A nanobody against the carrier domain of polyketide synthase 37

Our starting design was a nanobody of 119 residues with no settled way of sitting on its target, the carrier domain of polyketide synthase 37 from Dictyostelium discoideum. Every structure and outcome here reflects a computed view of the interface, and none was measured in a lab.

The target sequence: FDNDFYTKSIRGMLCDILELKDKDLNNTVSFSDYGLDSLLSSELSNTIQKNFSILIPSLTLVDNSTINSTVELIKNKL

The starting nanobody: QGQLVESGGGLVQPGGSLRLSCADAGSTFGIRRMAWYRQAPGKERELVARIISVGVTDYADFVKGRFTISRDNAKSTLYLQMNSLKPEDTAMYYCARPESRGYNPYYYWGQGTRVTVSA

The predicted pose of the binder on its target:
Amino acid sequence: FDNDFYTKSIRGMLCDILELKDKDLNNTVSFSDYGLDSLLSSELSNTIQKNFSILIPSLTLVDNSTINSTVELIKNKL
Amino acid sequence: QGQLVESGGGLVQPGGSLRLSCADAGSTFGIRRMAWYRQAPGKERELVARIISVGVTDYADFVKGRFTISRDNAKSTLYLQMNSLKPEDTAMYYCARPESRGYNPYYYWGQGTRVTVSA
Repeated sequence: FDNDFYTKSIRGMLCDILELKDKDLNNTVSFSDYGLDSLLSSELSNTIQKNFSILIPSLTLVDNSTINSTVELIKNKL
Repeated sequence: QGQLVESGGGLVQPGGSLRLSCADAGSTFGIRRMAWYRQAPGKERELVARIISVGVTDYADFVKGRFTISRDNAKSTLYLQMNSLKPEDTAMYYCARPESRGYNPYYYWGQGTRVTVSA
């Protein structure tokens, strides 16, 4: 299995929700710097829950989350 | 609530190809992760490939480059294209929809479709 599966998955969700291209994403940049707001963070939280069965609060995602930190949270709760 | 129904299995020679299909009657197909598992006689079920709602895929090393998972959300159908088949691929193949109830994942399984690869 691909070691980057979770990273690729979170990147794909961000592209879908924020209407960005994968090339525009940096794994260490905060989601709020990409324009993630309270409404979109709720959508991201729900998508993560539906795909990985992990609840990450929308406030956590909008405050200081990055692709890397989100992947780490998912892996630690698995 | 939904039922998963696999099809497309059969007998094929080494190097051949098969395309498996999984029809999902459940209403959550388009928003959930889907997977293919297989079970050879006397062995445990093993994950073959997985795909998430936005189309990101992952493969077991033993099938990488030979198998392709895909989904058609409009038809609620999951596919597994199997190329360059080997005798080691002989197994019952199952489509699965992982579910979560709190911290305990739960799977809906199909009945399976048999793939036999032999000369």

Numbering runs sequentially along each chain, without an antibody scheme. Each mutation was made in the best nanobody so far, which I'll call the baseline.

We begin with V54Y in CDR2, where Val54 had no contacts we could trust. In this variant, binding was predicted to be weaker than in the baseline. The pose remained uncertain, so contacts cannot tell us why. Valine stayed.

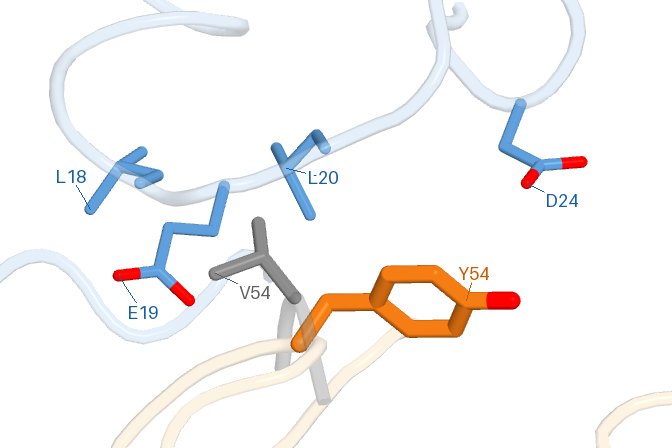
V54Y near target Leu18, Glu19, Leu20 and Asp24, with the old binder laid onto the new pose, the old side chain gray, the new one orange and target residues blue. These views use one predicted model apiece and draw its polar contacts as dashes; the description keeps to bonds found in a majority of the models.

I31Q changed Ile31 in CDR1, likewise without a reliable partner. The mutation seemed favorable to predicted binding and was carried forward. The nanobody now had a defined pose, with Gln31 lying against target Lys50 and hydrogen bonding to it. An amide can accept a hydrogen bond where isoleucine's side chain cannot, which may have helped anchor the loop.

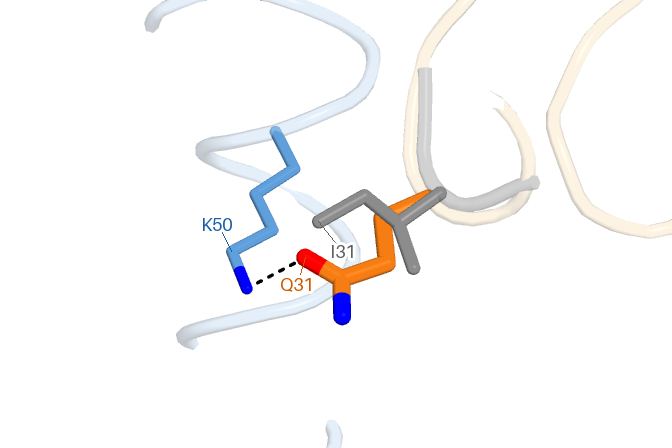
I31Q beside target Lys50.

Next door, R32G removed an arginine side chain that only grazed target Lys50 and Asn51. The predicted binding outlook was positive, and this became the baseline. Gly32 made similarly faint contact, so the gain perhaps came from a freer backbone or from removing positive charge near the target's lysine.

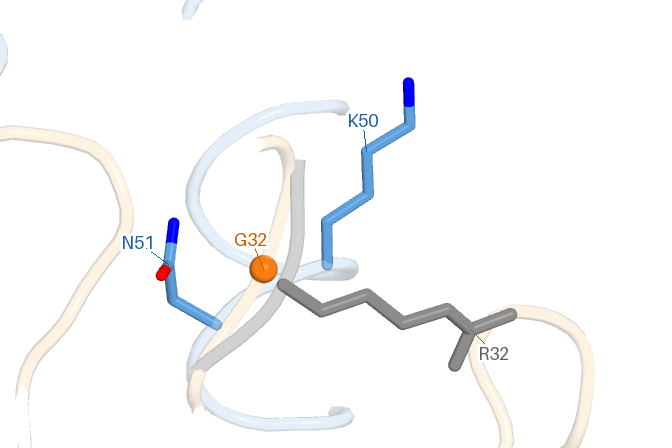
R32G with target Lys50 and Asn51.

In CDR2, T57L replaced a threonine that brushed target Phe5. Modelled binding was far weaker than in the baseline, and the nanobody no longer held a dependable pose. So faint a contact hardly explains that; possibly threonine's branched, polar side chain supported the local backbone. Thr57 was retained.

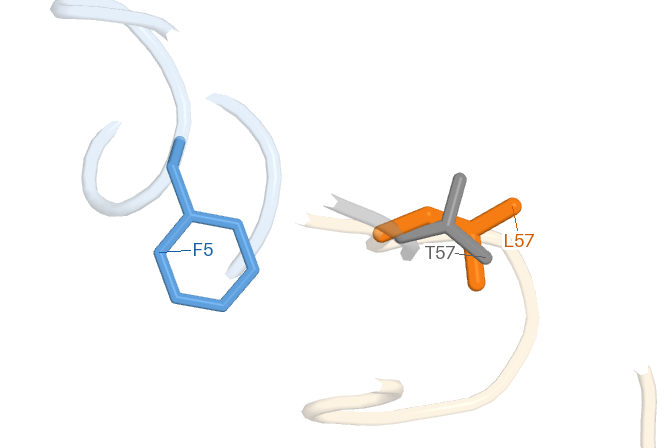
T57L near target Phe5, with the variant laid onto the earlier design's pose.

P98L took us to CDR3, where Pro98 had no consistent contact with the target. The change appeared inconsequential for predicted binding. Leu98 did rest against target Asn51, but a polar amide probably offered a greasy side chain little reward. The baseline kept its proline.

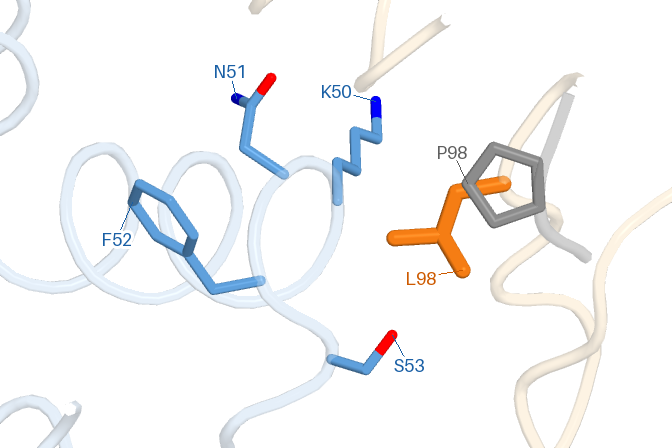
P98L with target Lys50, Asn51, Phe52 and Ser53.

Back in CDR1, R33Q replaced an arginine that lay against target Asn51 and used its own backbone to hydrogen bond to it. The computed outlook was strongly positive, and the mutation was kept. Gln33 preserved both contacts and added a hydrogen bond to the backbone of target Asn51. That bond likely helped, as may the removal of another positive charge near target Lys50.

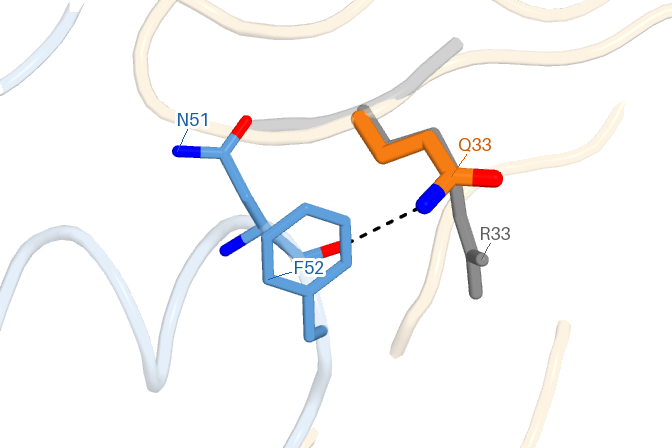
R33Q with target Asn51 and Phe52.

I52L altered a CDR2 isoleucine nestled among target Phe5, Ser9, Asn51 and Phe52. This variant's predicted grip was weaker than the baseline's, and it was set aside. Leu52 touched the same residues, so the contacts leave the loss unexplained, though its different branching may have fitted less snugly.

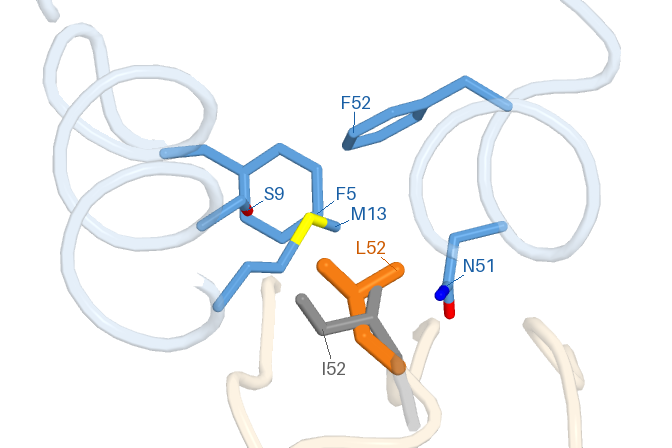
I52L among target Phe5, Ser9, Met13, Asn51 and Phe52.

S100A took the hydroxyl off a CDR3 serine that skimmed target Gln49 and Ser53. It seemed to make no real difference to modelled binding and was not adopted. Ala100 kept only a light touch on target Ser53, suggesting that the hydroxyl contributed little here.

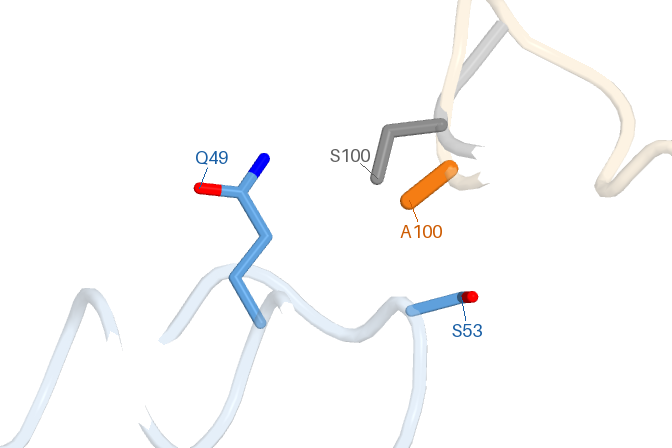
S100A near target Gln49 and Ser53.

S100Q lengthened that same lightly engaged side chain. The predicted outlook was neutral, so serine remained. Gln100 reached target Gln49, Lys50 and Ser53, all glancingly, as we might expect at a tolerant edge of the interface.

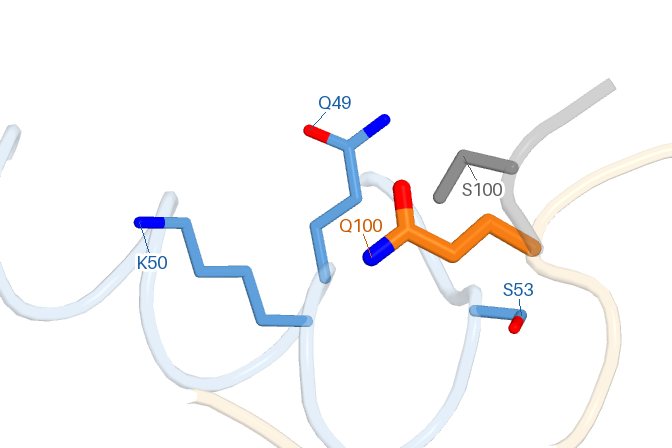
S100Q near target Gln49, Lys50 and Ser53.

R50E reversed a charge in CDR2, where the nanobody's Arg50 leaned on target Phe5 and hydrogen bonded to target Tyr6. Binding was predicted to be much weaker than in the baseline. Glu50 still met the phenylalanine but lost the bond to the tyrosine. Elsewhere, the nanobody's Gln33 and Asp58 lost their bonds to the target backbone at Asn51 and Asp2, and its Ala60 came away from target Phe1. The rejected change had apparently disturbed the wider interface.

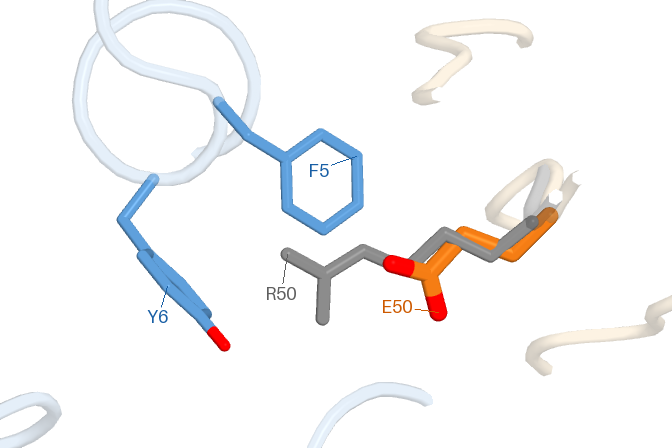
R50E with target Phe5 and Tyr6.

V56E put an acid in place of a CDR2 valine that sat against target Phe5, Lys8 and Ser9. It appeared unfavorable to computed binding and was dropped. Glu56 kept those neighbours, and the cost of partly burying a charge plausibly outweighed any attraction to the lysine.

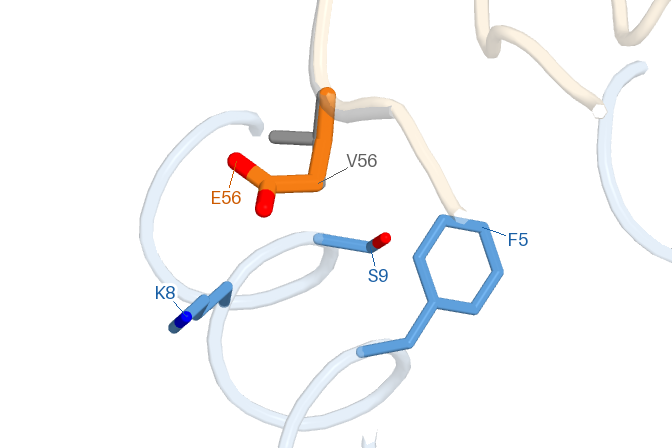
V56E with target Phe5, Lys8 and Ser9.

Now consider S53L. The nanobody's own Ser53, in CDR2, hydrogen bonded to target Asn51 through both backbone and side chain. The predicted outlook for leucine was strongly negative. Only the backbone bond survived, which points to the missing hydroxyl, perhaps compounded by extra bulk. Serine stayed.

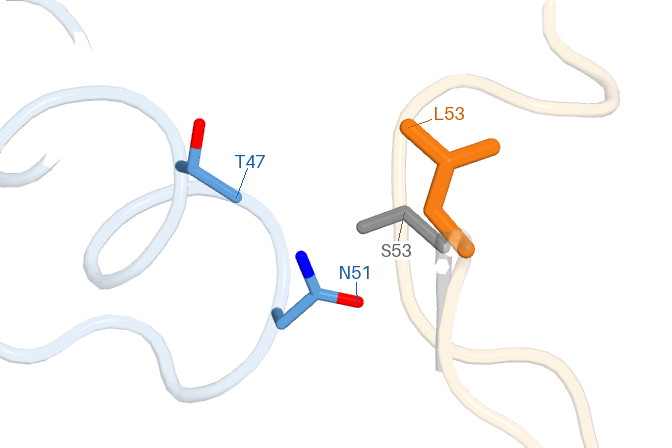
S53L with target Thr47 and Asn51.

V56F tried an aromatic ring where valine met target Phe5, Lys8 and Ser9. Here the modelled association was far weaker than in the baseline. Phe56 lay against target Lys8, Ser9 and Gly12, losing touch with Phe5. The nanobody's Gln33 gained a backbone-to-backbone bond with target Lys50, and its Ser100 settled against target Gln49, without making up the loss. The ring was probably too large for the spot, and valine was retained.

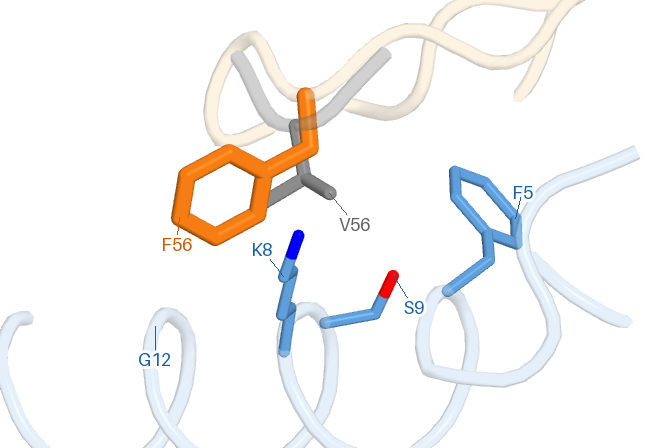
V56F with target Phe5, Lys8, Ser9 and Gly12.

S53I returned to the serine whose backbone and hydroxyl both held target Asn51. It seemed highly unfavorable to predicted binding and was discarded. Ile53 kept the backbone bond and pressed against the asparagine, but the side-chain bond vanished, as did the bond from nanobody Gln31 to target Lys50. As with leucine, hydrophobic bulk was apparently no substitute for a small hydroxyl.

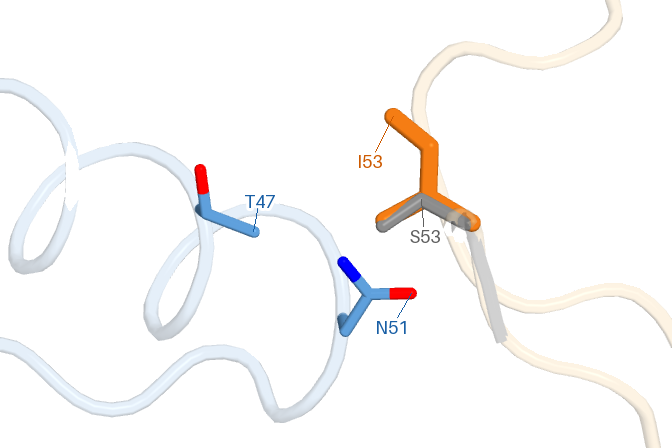
S53I with target Thr47 and Asn51.

P98L was then tried in the baseline carrying Gln33, where Pro98 lightly touched target Lys50, Asn51 and Ser53. The computed outlook was positive, and the mutation was carried forward. Leu98 now rested on target Phe52, a more natural partner for leucine than the asparagine it had met before. The two backgrounds differed only by R33Q, which may have seated the nanobody so that this ring came within reach.

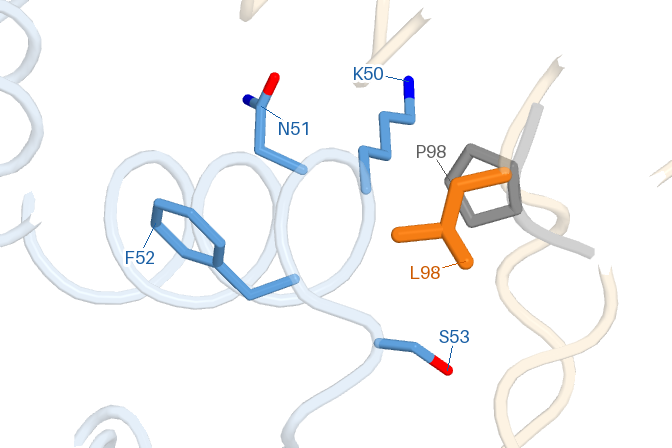
P98L in the Gln33 background, with target Lys50, Asn51, Phe52 and Ser53.

R50N shortened the nanobody's Arg50, which in this baseline lay against target Phe5. The variant was expected to bind far more weakly than the baseline. Asn50 scarcely reached the ring, and the nanobody's framework Asp61 lost its hydrogen bond to the backbone of target Phe1. Together with the glutamate result, this suggests a need for arginine's length, its positive charge or both. Arginine stayed.

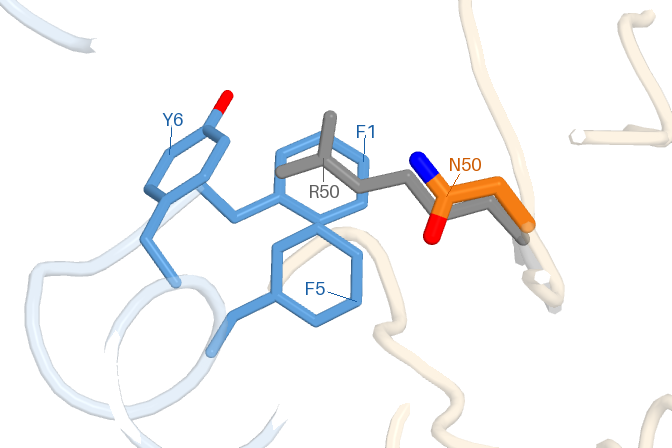
R50N with target Phe1, Phe5 and Tyr6.

G102T added a side chain to a CDR3 glycine in marginal contact with target Ser53. It appeared to leave predicted binding about where it was. The backbone of Thr102 hydrogen bonded to that serine, while nanobody Ser100 gained a backbone bond to target Gln49 and contact with target Lys50. The contacts don't explain why these additions brought no gain, and glycine was kept.

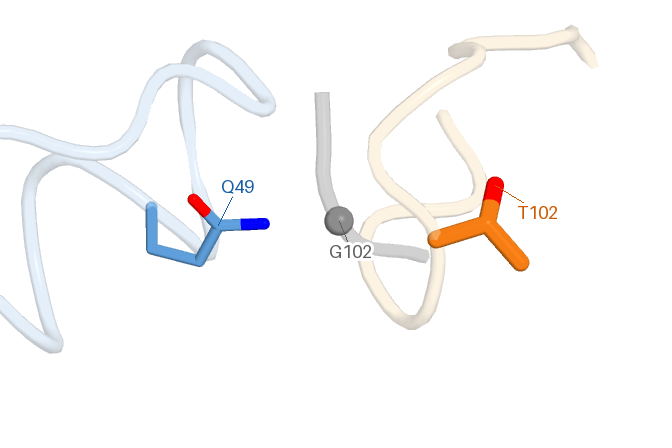
G102T with target Gln49.

The best design overall was therefore I31Q/R32G/R33Q/P98L, with a confidently modelled interface and far better predicted binding than the start.

Its sequence: QGQLVESGGGLVQPGGSLRLSCADAGSTFGQGQMAWYRQAPGKERELVARIISVGVTDYADFVKGRFTISRDNAKSTLYLQMNSLKPEDTAMYYCARLESRGYNPYYYWGQGTRVTVSA

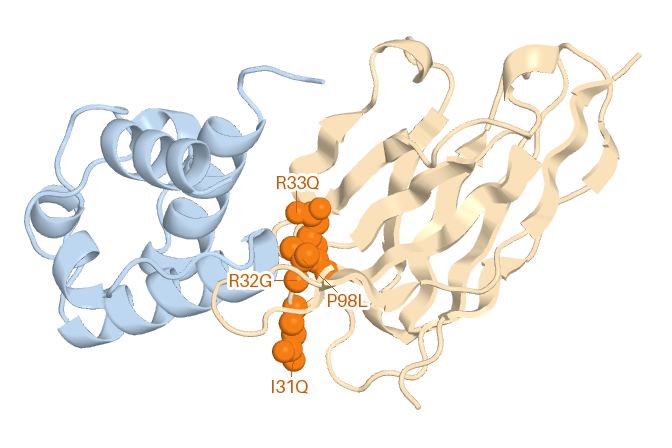
The whole final complex, with the target pale blue, the nanobody pale orange and side chains that differ from the start as orange spheres.

So what does this target want from a binder? Around its helical Lys50 and Asn51, the predictions favored neutral hydrogen-bonding partners: the nanobody's Gln31, Gln33 and small Ser53, with glycine preferred to arginine at position 32. On the patch around target Phe5 and Phe52, they favored well-fitted aliphatic side chains, the nanobody's Ile52, Val56 and, once Gln33 was present, Leu98, along with its long, positive Arg50.

Around that core, the nanobody's Val54 covered target Gly12, Met13 and Asp16. Its Leu47, Asp58, Ala60 and Asp61 gathered at target Phe1, and its Tyr103 met target Leu55, though those positions were never varied. Nanobody positions 100 and 102 tolerated the changes tried without benefiting.

On the binder, the predictions argued against arginine at 32 and 33, hydrophobic bulk at 53, an acid or a large ring at 56, shorter replacements for Arg50, and leucine at 52 or 57. They favored a close match of shape and chemistry over simply adding contacts.